# Editing a nanobody against a periplasmic binding protein

A loop proline, flanked in the starting complex by a tryptophan and a leucine from the binder, was the most distinctive residue of this site. It belonged to a periplasmic binding protein from Enterobacterales (possibly just one domain of it), and the binder was a nanobody. All structures and outcomes here were computed, and none was tested experimentally.

Target sequence: MSWEEWPLGISSGRYDAALVNIAVTEDRKKKYDFATYRTDSLAFSVRENSPIRQIHDARDLSGLKVVVGSGTNQERILLDWNAQNKRQHLPEATPVYLTDDAAVNLALLSGRVDVLFGPQAAASYKAALTGQTRVVGLGPKLAQVAVTTKKGNGLVYALQAALNSSIKNGTYQQVMTRWGEQKEAVTVSQVNPPGITY

Starting nanobody: QVQLQESGGGLVQAGGSLRLSCAASGTDFITIWMGWYRQAPGKERELVASINIVGNIYYADSVKGRFTISRDNAKNTVYLQMNSLKPEDTAVYYCAVIARGLSSDSDSQLYWGQGTQVTVSS

A model of the two together, with the target as the first chain:
Amino acid sequence: MSWEEWPLGISSGRYDAALVNIAVTEDRKKKYDFATYRTDSLAFSVRENSPIRQIHDARDLSGLKVVVGSGTNQERILLDWNAQNKRQHLPEATPVYLTDDAAVNLALLSGRVDVLFGPQAAASYKAALTGQTRVVGLGPKLAQVAVTTKKGNGLVYALQAALNSSIKNGTYQQVMTRWGEQKEAVTVSQVNPPGITY
Amino acid sequence: QVQLQESGGGLVQAGGSLRLSCAASGTDFITIWMGWYRQAPGKERELVASINIVGNIYYADSVKGRFTISRDNAKNTVYLQMNSLKPEDTAVYYCAVIARGLSSDSDSQLYWGQGTQVTVSS
């Protein structure tokens, strides 16, 4: 199931659950149920030799070209920050919708785009692996990442129980360690915890 | 705290040139965006030109090809070279700077200059 397909696939009943790195938001909780399995944050990345030192608020993005994924929470944050800048008569950031990792990397390293805005774990891993990029800031909210189901069908509680069983028996910790995500681990799966608001 | 010092305004004949300067001073800050706004009597203030920390430049359509913005990072100074001036360019010009303190918890702040009059006679 692709990122573009998960909302219709779940709401239509074509799929029972989605595991495509979906963050819990208050808007999404109106339509879906969630069982959390890790935390995440969003990060701003730049090429190593960029003069950008920090991205902390909307003004820091004024006039920059920013790669984001369509339909993502980071896109929604960027558009909200552009509205803030527009109200202050500052140039907006230009969203750039690139889907291919190689194209994103080439555009960022060449300076054709200025910033990549996406999941912190992926950004930090790439920075450590290549030394060609660095993280210069985090998005405004910590995300709870969850298995997503149709609202009200009860499947979410079975998924929560399975996640909690794997946490108790050590399997969850082995998987998180194998993928280098120990710092994003949860100690318990929660159903419909407080989510990001916009 | 950041203070802005503007200079370079004045009276000039149409077709002439002026160069505006704005120096940002203070302790423990970096400038991340610098720009020039103008406001003619009875009109709203408009962004004329800006330059950000990566060198991305904006110009209003009304000044493209005639005005050039530049910055000197060592001096924290922004310049607006205004060529081929027209009576329609007559306005008070305001420097604006977004700056951030060096601490990890600092938000960026927008600072304004006092304004300098540019008058273009026909």

Numbering runs sequentially along each chain and follows no antibody scheme. Target residues are always labelled as such, and all others are the nanobody's.

## 1. V54T

V54, in CDR2, rested against target P51, I52 and L64. With threonine there, the variant scored far below the starting design. It had no reliable pose, but a hydroxyl probably suited this hydrophobic patch poorly, despite the similar size.

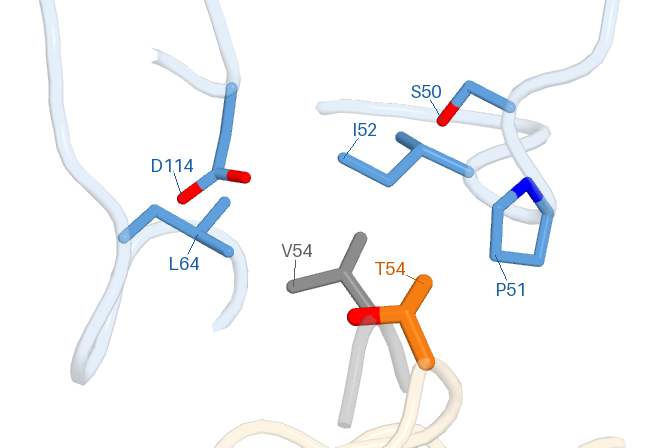
V54T overlaid on the earlier pose near target S50, P51, I52, L64 and D114, with the old side chain gray, the new one orange and target residues blue. The close-ups each come from a single predicted structure, whose polar contacts are dashed; the description keeps to bonds found in a majority of the models.

## 2. S108G

S108, in CDR3, hydrogen-bonded to target D57 and R59 through its backbone, and to target D57 through its side chain. Glycine was predicted to bind far worse, and its placement was uncertain. Losing the hydroxyl and loosening the loop may both have mattered.

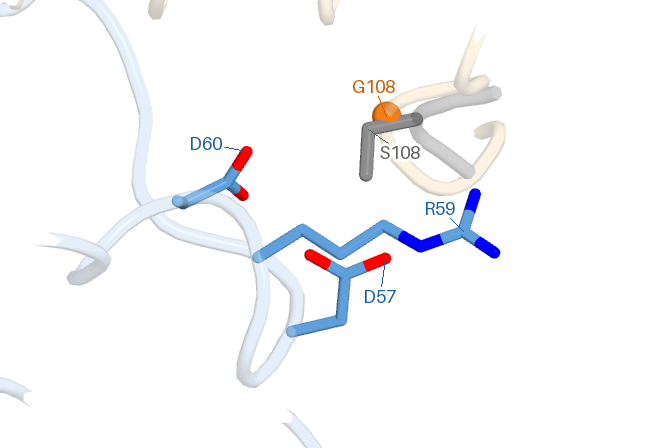
S108G beside target D57, R59 and D60.

## 3. N52I and S108K

This variant put lysine in place of S108 and isoleucine in place of N52, a CDR2 residue hydrogen-bonded to the backbone of target S62. The pair scored far below the running best and gave no dependable complex. Both edits removed small hydrogen-bonding side chains, so either could have been responsible.

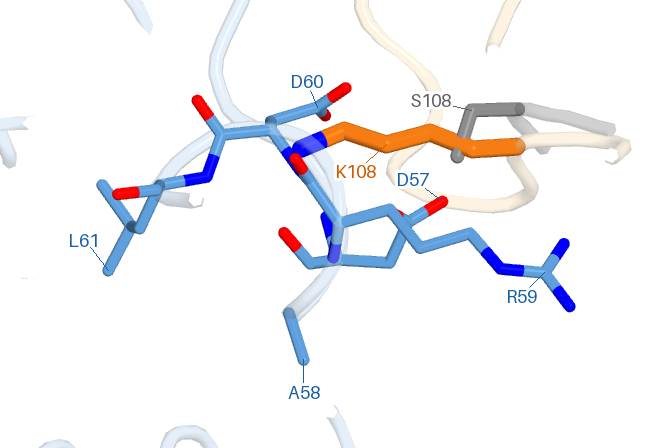
S108K overlaid on the earlier pose near target D57, A58, R59, D60 and L61.

## 4. I53L

I53, in CDR2, leaned on target P51. Swapping it for leucine was expected to hurt. No trustworthy pose emerged, but since the two residues are isomers, shape was a likelier cause than hydrophobicity.

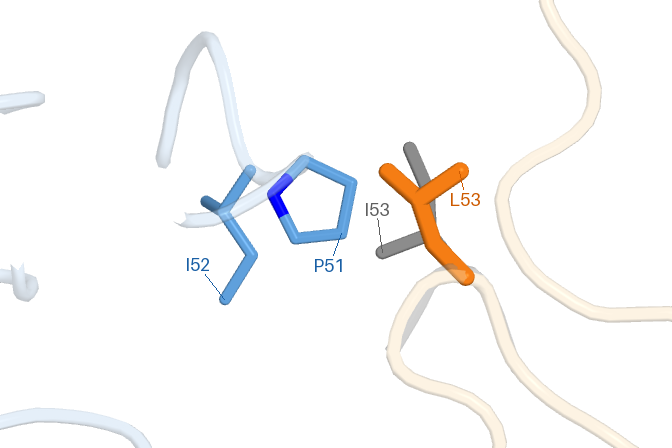
I53L beside target P51 and I52.

## 5. W33M and V54W

W33, in CDR1, covered target L90 and P91 and became methionine, while V54, on the patch around target I52, became tryptophan. Predicted binding was far worse, with no settled pose. A broad ring had been removed from one patch and may have crowded the other, though the effects could not be separated.

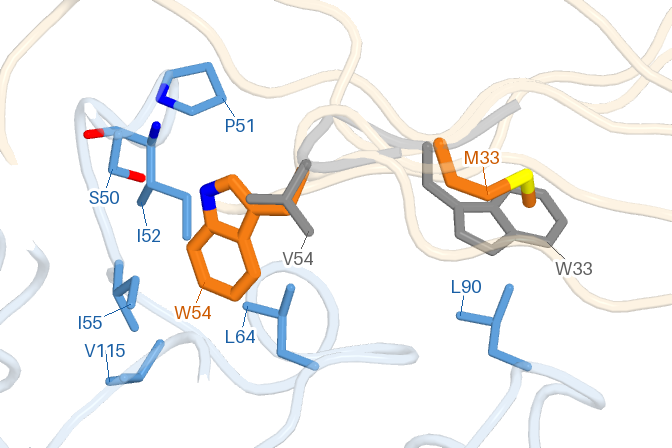
V54W and W33M overlaid on the earlier pose, with target residues including P51, I52, L64 and L90.

## 6. I98D

I98, in CDR3, lay against target R59 and L90. Aspartate scored far below it and left the binding mode unresolved. An acid near arginine can look attractive, but this position probably needed nonpolar contact with the leucine and the arginine's carbon chain.

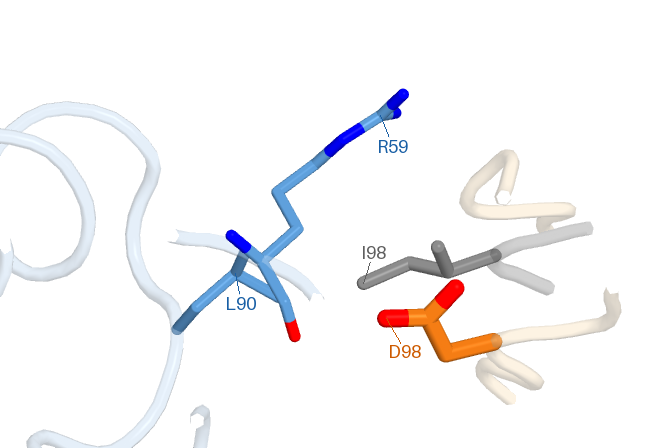
I98D beside target R59 and L90.

## 7. T31I and D107R

T31, in CDR1, had no lasting target contact, while D107, in CDR3, hydrogen-bonded to target H56 and sat near the like-charged target D57. With isoleucine and arginine in their places, the variant was predicted to bind better and became the running best.

I31 also lacked a steady partner, R107 lay against target H56, and S108 lost its backbone bond to target D57. Relief of charge repulsion was a plausible reason, although neither edit was tried alone.

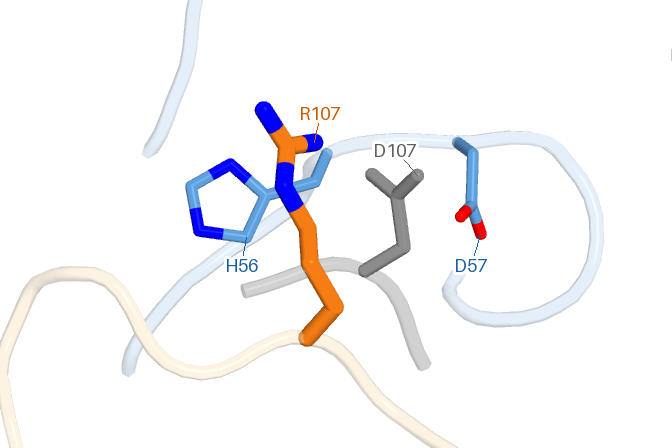
D107R beside target H56 and D57.

## 8. I53L

Leucine was tried again in the new background, where I53 still touched target P51. It scored below the running best. L53 reached both target P51 and I52, so lost contacts did not explain the drop. Isoleucine's branching may have suited the loop better.

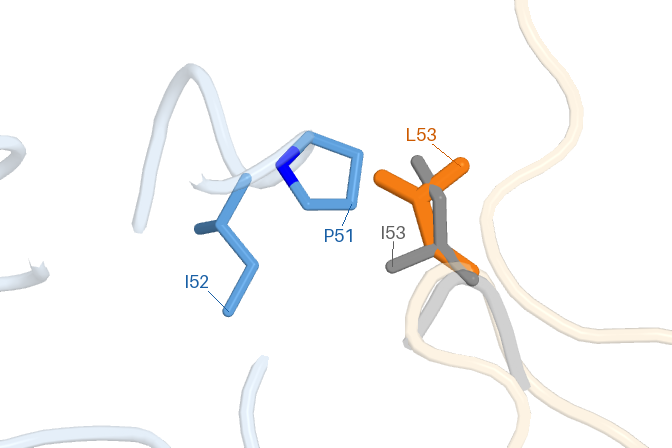
I53L with target P51 and I52.

## 9. R107S

R107, resting on target H56, was shortened to serine. The variant was predicted to bind worse. S107 only grazed target D57, suggesting that the position benefited from contact with the histidine, beyond simply lacking a negative charge.

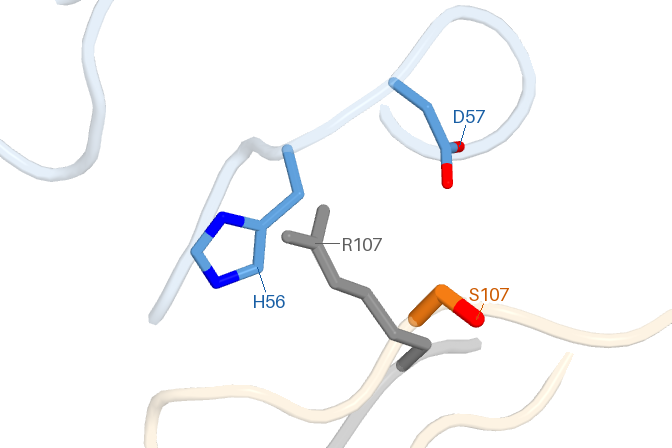
R107S beside target H56 and D57.

## 10. S104P

S104, in CDR3, just brushed target Q54 and H56. Proline scored about level with it and was not kept. P104 made a backbone hydrogen bond to target H56, and I30 met target R53, without an evident net benefit.

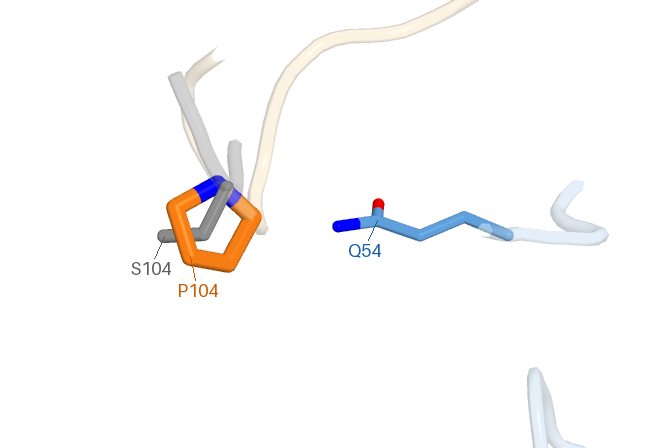
S104P beside target Q54.

## 11. W33G and S108W

Glycine replaced W33 over target L90 and P91, and tryptophan replaced S108, by then hydrogen-bonded to target R59 and D60. Together they were expected to hurt badly, and no credible pose was found. Lost packing at 33, crowding at 108 or both could have been the cause.

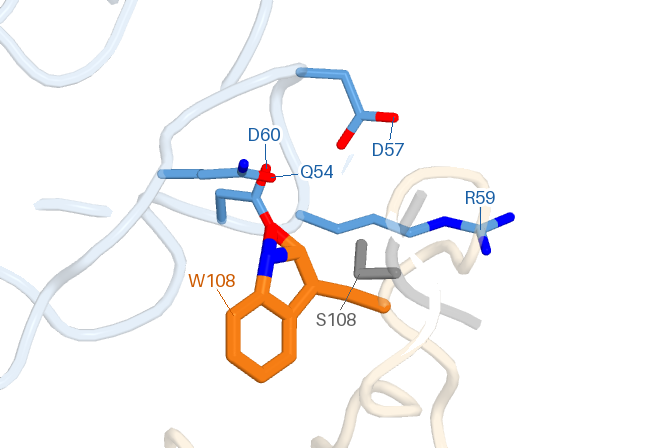
S108W beside target Q54, D57, R59 and D60.

## 12. R100N

R100, in CDR3, formed a salt bridge with target D60, lay against target Q54 and hydrogen-bonded to that glutamine's backbone. Asparagine scored above it and was carried forward.

N100 kept only the packing against target Q54. Elsewhere, I30 met target R53, Y58 met target P91, and the L102 backbone hydrogen-bonded to target R53. The smaller residue may have let its neighbours settle differently, making up for the salt bridge.

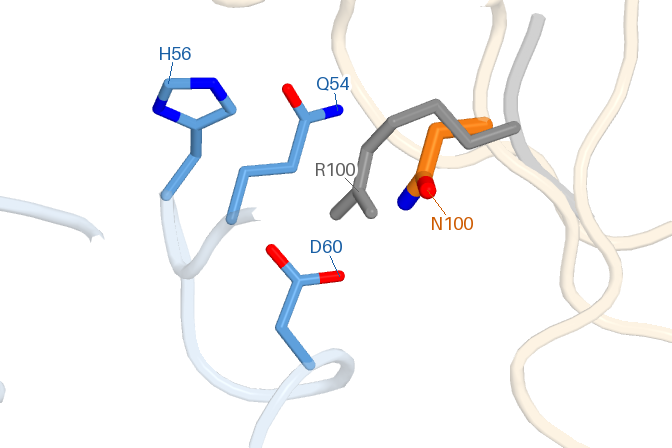
R100N beside target Q54, H56 and D60.

## 13. N100R and L102S

N100, against target Q54, went back to arginine, and L102, whose backbone bonded to target R53, became serine. Predicted binding was essentially unchanged, so the running best stayed.

R100 touched target Q54 without regaining its salt bridge, S102 skimmed the same glutamine, and the S103 backbone bonded to it. The I30 and Y58 contacts disappeared, as did a bond from S106 to target Q54. Arginine's cost at 100 apparently depended on the surrounding loop.

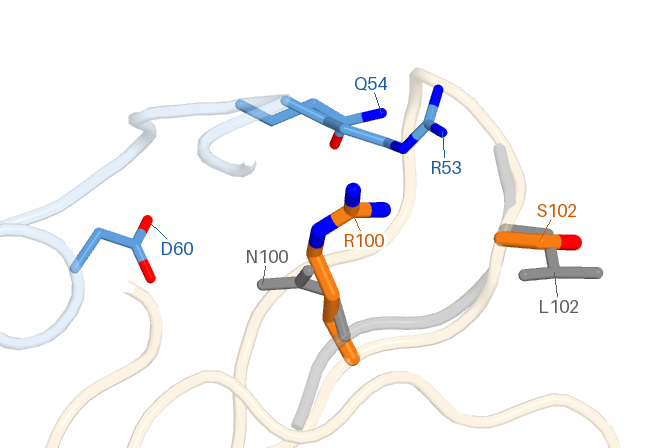
N100R and L102S beside target R53, Q54 and D60.

## 14. N56R

N56, in CDR2, hydrogen-bonded to target D114 and the backbone of target G63. Arginine was predicted to bind better, giving a new running best.

R56 formed a salt bridge with target D114, bonded to the backbones of target G111 and R112, and lay along target K65 and D114. S108 gained a backbone bond to target R59, while the Y58 and L102 contacts were lost. Arginine's reach and charge pairing probably outweighed repulsion from target K65.

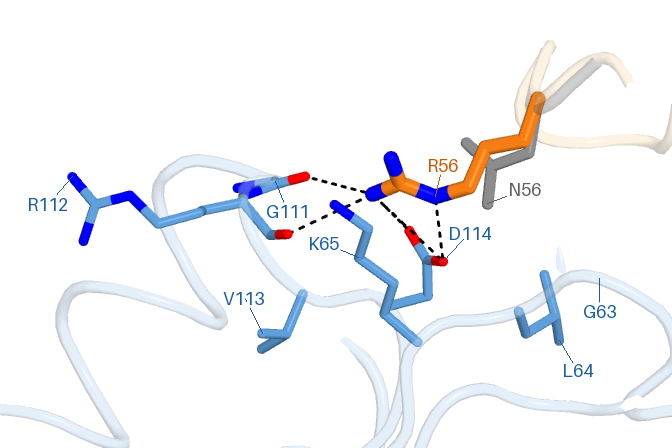
N56R among target residues including G63, K65, G111, R112 and D114.

## 15. N100Y and Q109E

In CDR3, N100 rested on target Q54 and became tyrosine, while Q109 scarcely reached target R59 and became glutamate. The variant scored about the same and was set aside. Both new residues kept those contacts, although S104 and S106 lost bonds to target H56 and Q54, respectively. The glutamate formed no salt bridge.

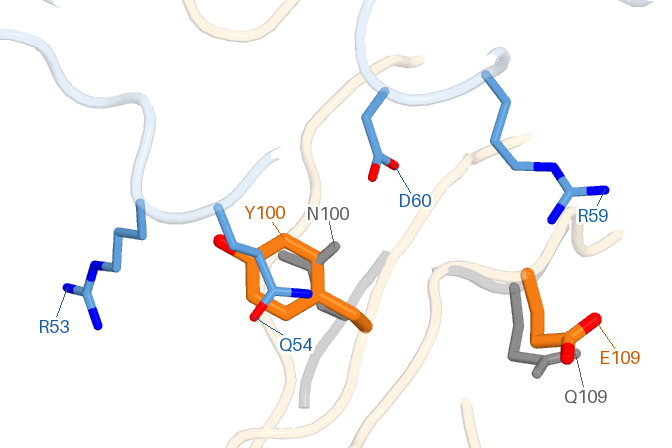
N100Y and Q109E beside target R53, Q54, R59 and D60.

## 16. R107H

By this stage, R107 both lay against target H56 and formed a salt bridge with target D57. Histidine was expected neither to help nor to hurt, and arginine stayed. H107 kept the packing and hydrogen-bonded to target D57, while L102 regained its bond to target R53. A full positive charge therefore seemed unnecessary.

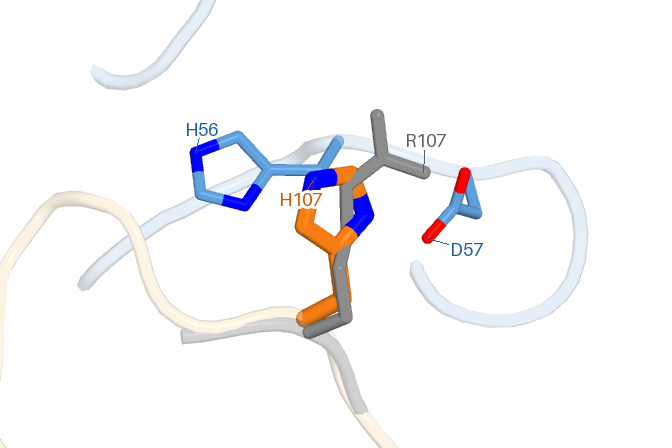
R107H beside target H56 and D57.

## 17. S104P

Proline was retried at S104, whose backbone now bonded to target H56. The result was roughly a tie, leaving the running best in place. P104 kept the bond, which presumably relied on a carbonyl that either residue could supply.

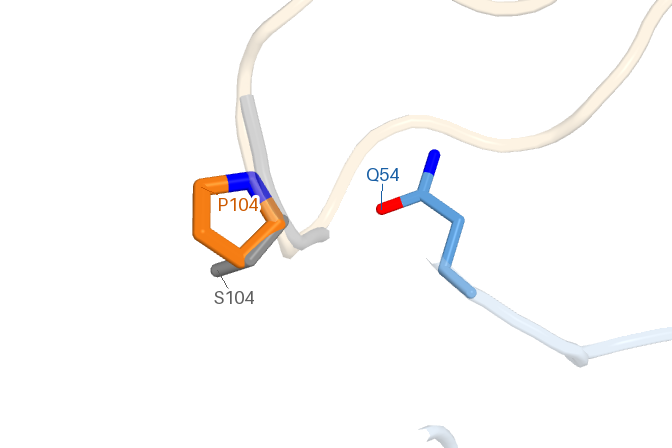
S104P with target Q54.

## 18. Q109D

Q109, at the fringe of target R59, became aspartate. Predicted binding hardly moved, and the edit was dropped. D109 made equally marginal contact, probably too little for its charge to matter.

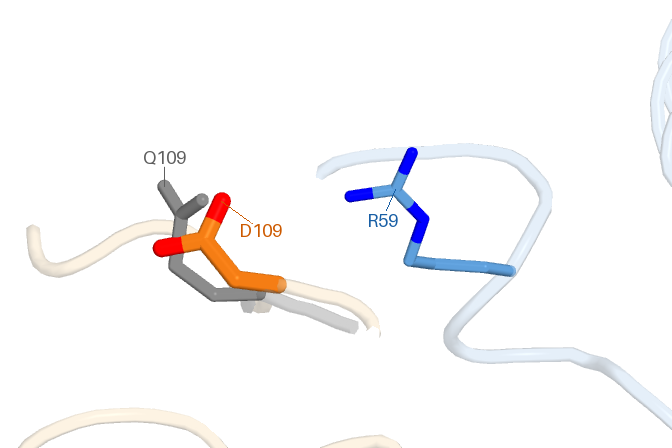
Q109D beside target R59.

## What the target wants from a binder

The overall best was variant 14, which carried T31I, N56R, R100N and D107R. It scored far above the start and had a confidently predicted interface.

Final nanobody: QVQLQESGGGLVQAGGSLRLSCAASGTDFIIIWMGWYRQAPGKERELVASINIVGRIYYADSVKGRFTISRDNAKNTVYLQMNSLKPEDTAVYYCAVIANGLSSDSRSQLYWGQGTQVTVSS

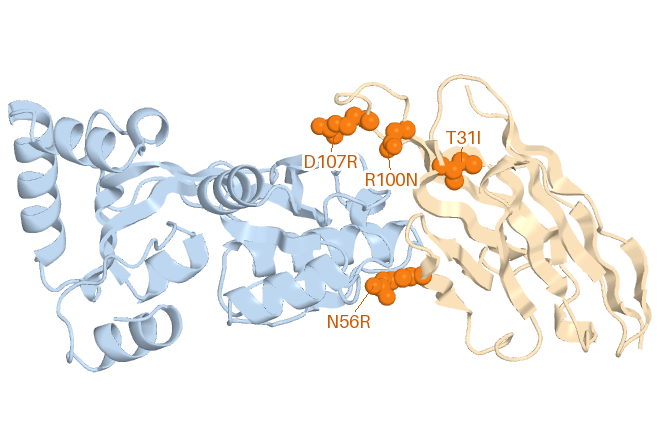
The final complex, with the target pale blue, the binder pale orange and side chains that differ from the start as orange spheres.

The predictions favored keeping two hydrophobic patches covered. I53 and V54 served the one around target P51, where the original branched, nonpolar residues did best. W33, L47 and I98 covered target L90 and P91, with Y37 bonding to target H89 alongside. Small polar residues at 52 and 108 supplied hydrogen bonds, although N52 and W33 were only edited in pairs, and Y37 and L47 never were.

Around those patches, the predictions favored arginine at 56 to reach target D114, and arginine or histidine at 107 to engage target H56 and D57. Asparagine served well at 100, though larger residues matched it when paired with other edits. Positions 104 and 109 tolerated what was tried.

The changes to avoid, by these predictions, were added polarity at 54, leucine at 53, an acid at 98, glycine at 108 and a short side chain at 107. Bulk at 54 or 108 also looked risky, on the weaker evidence of paired edits.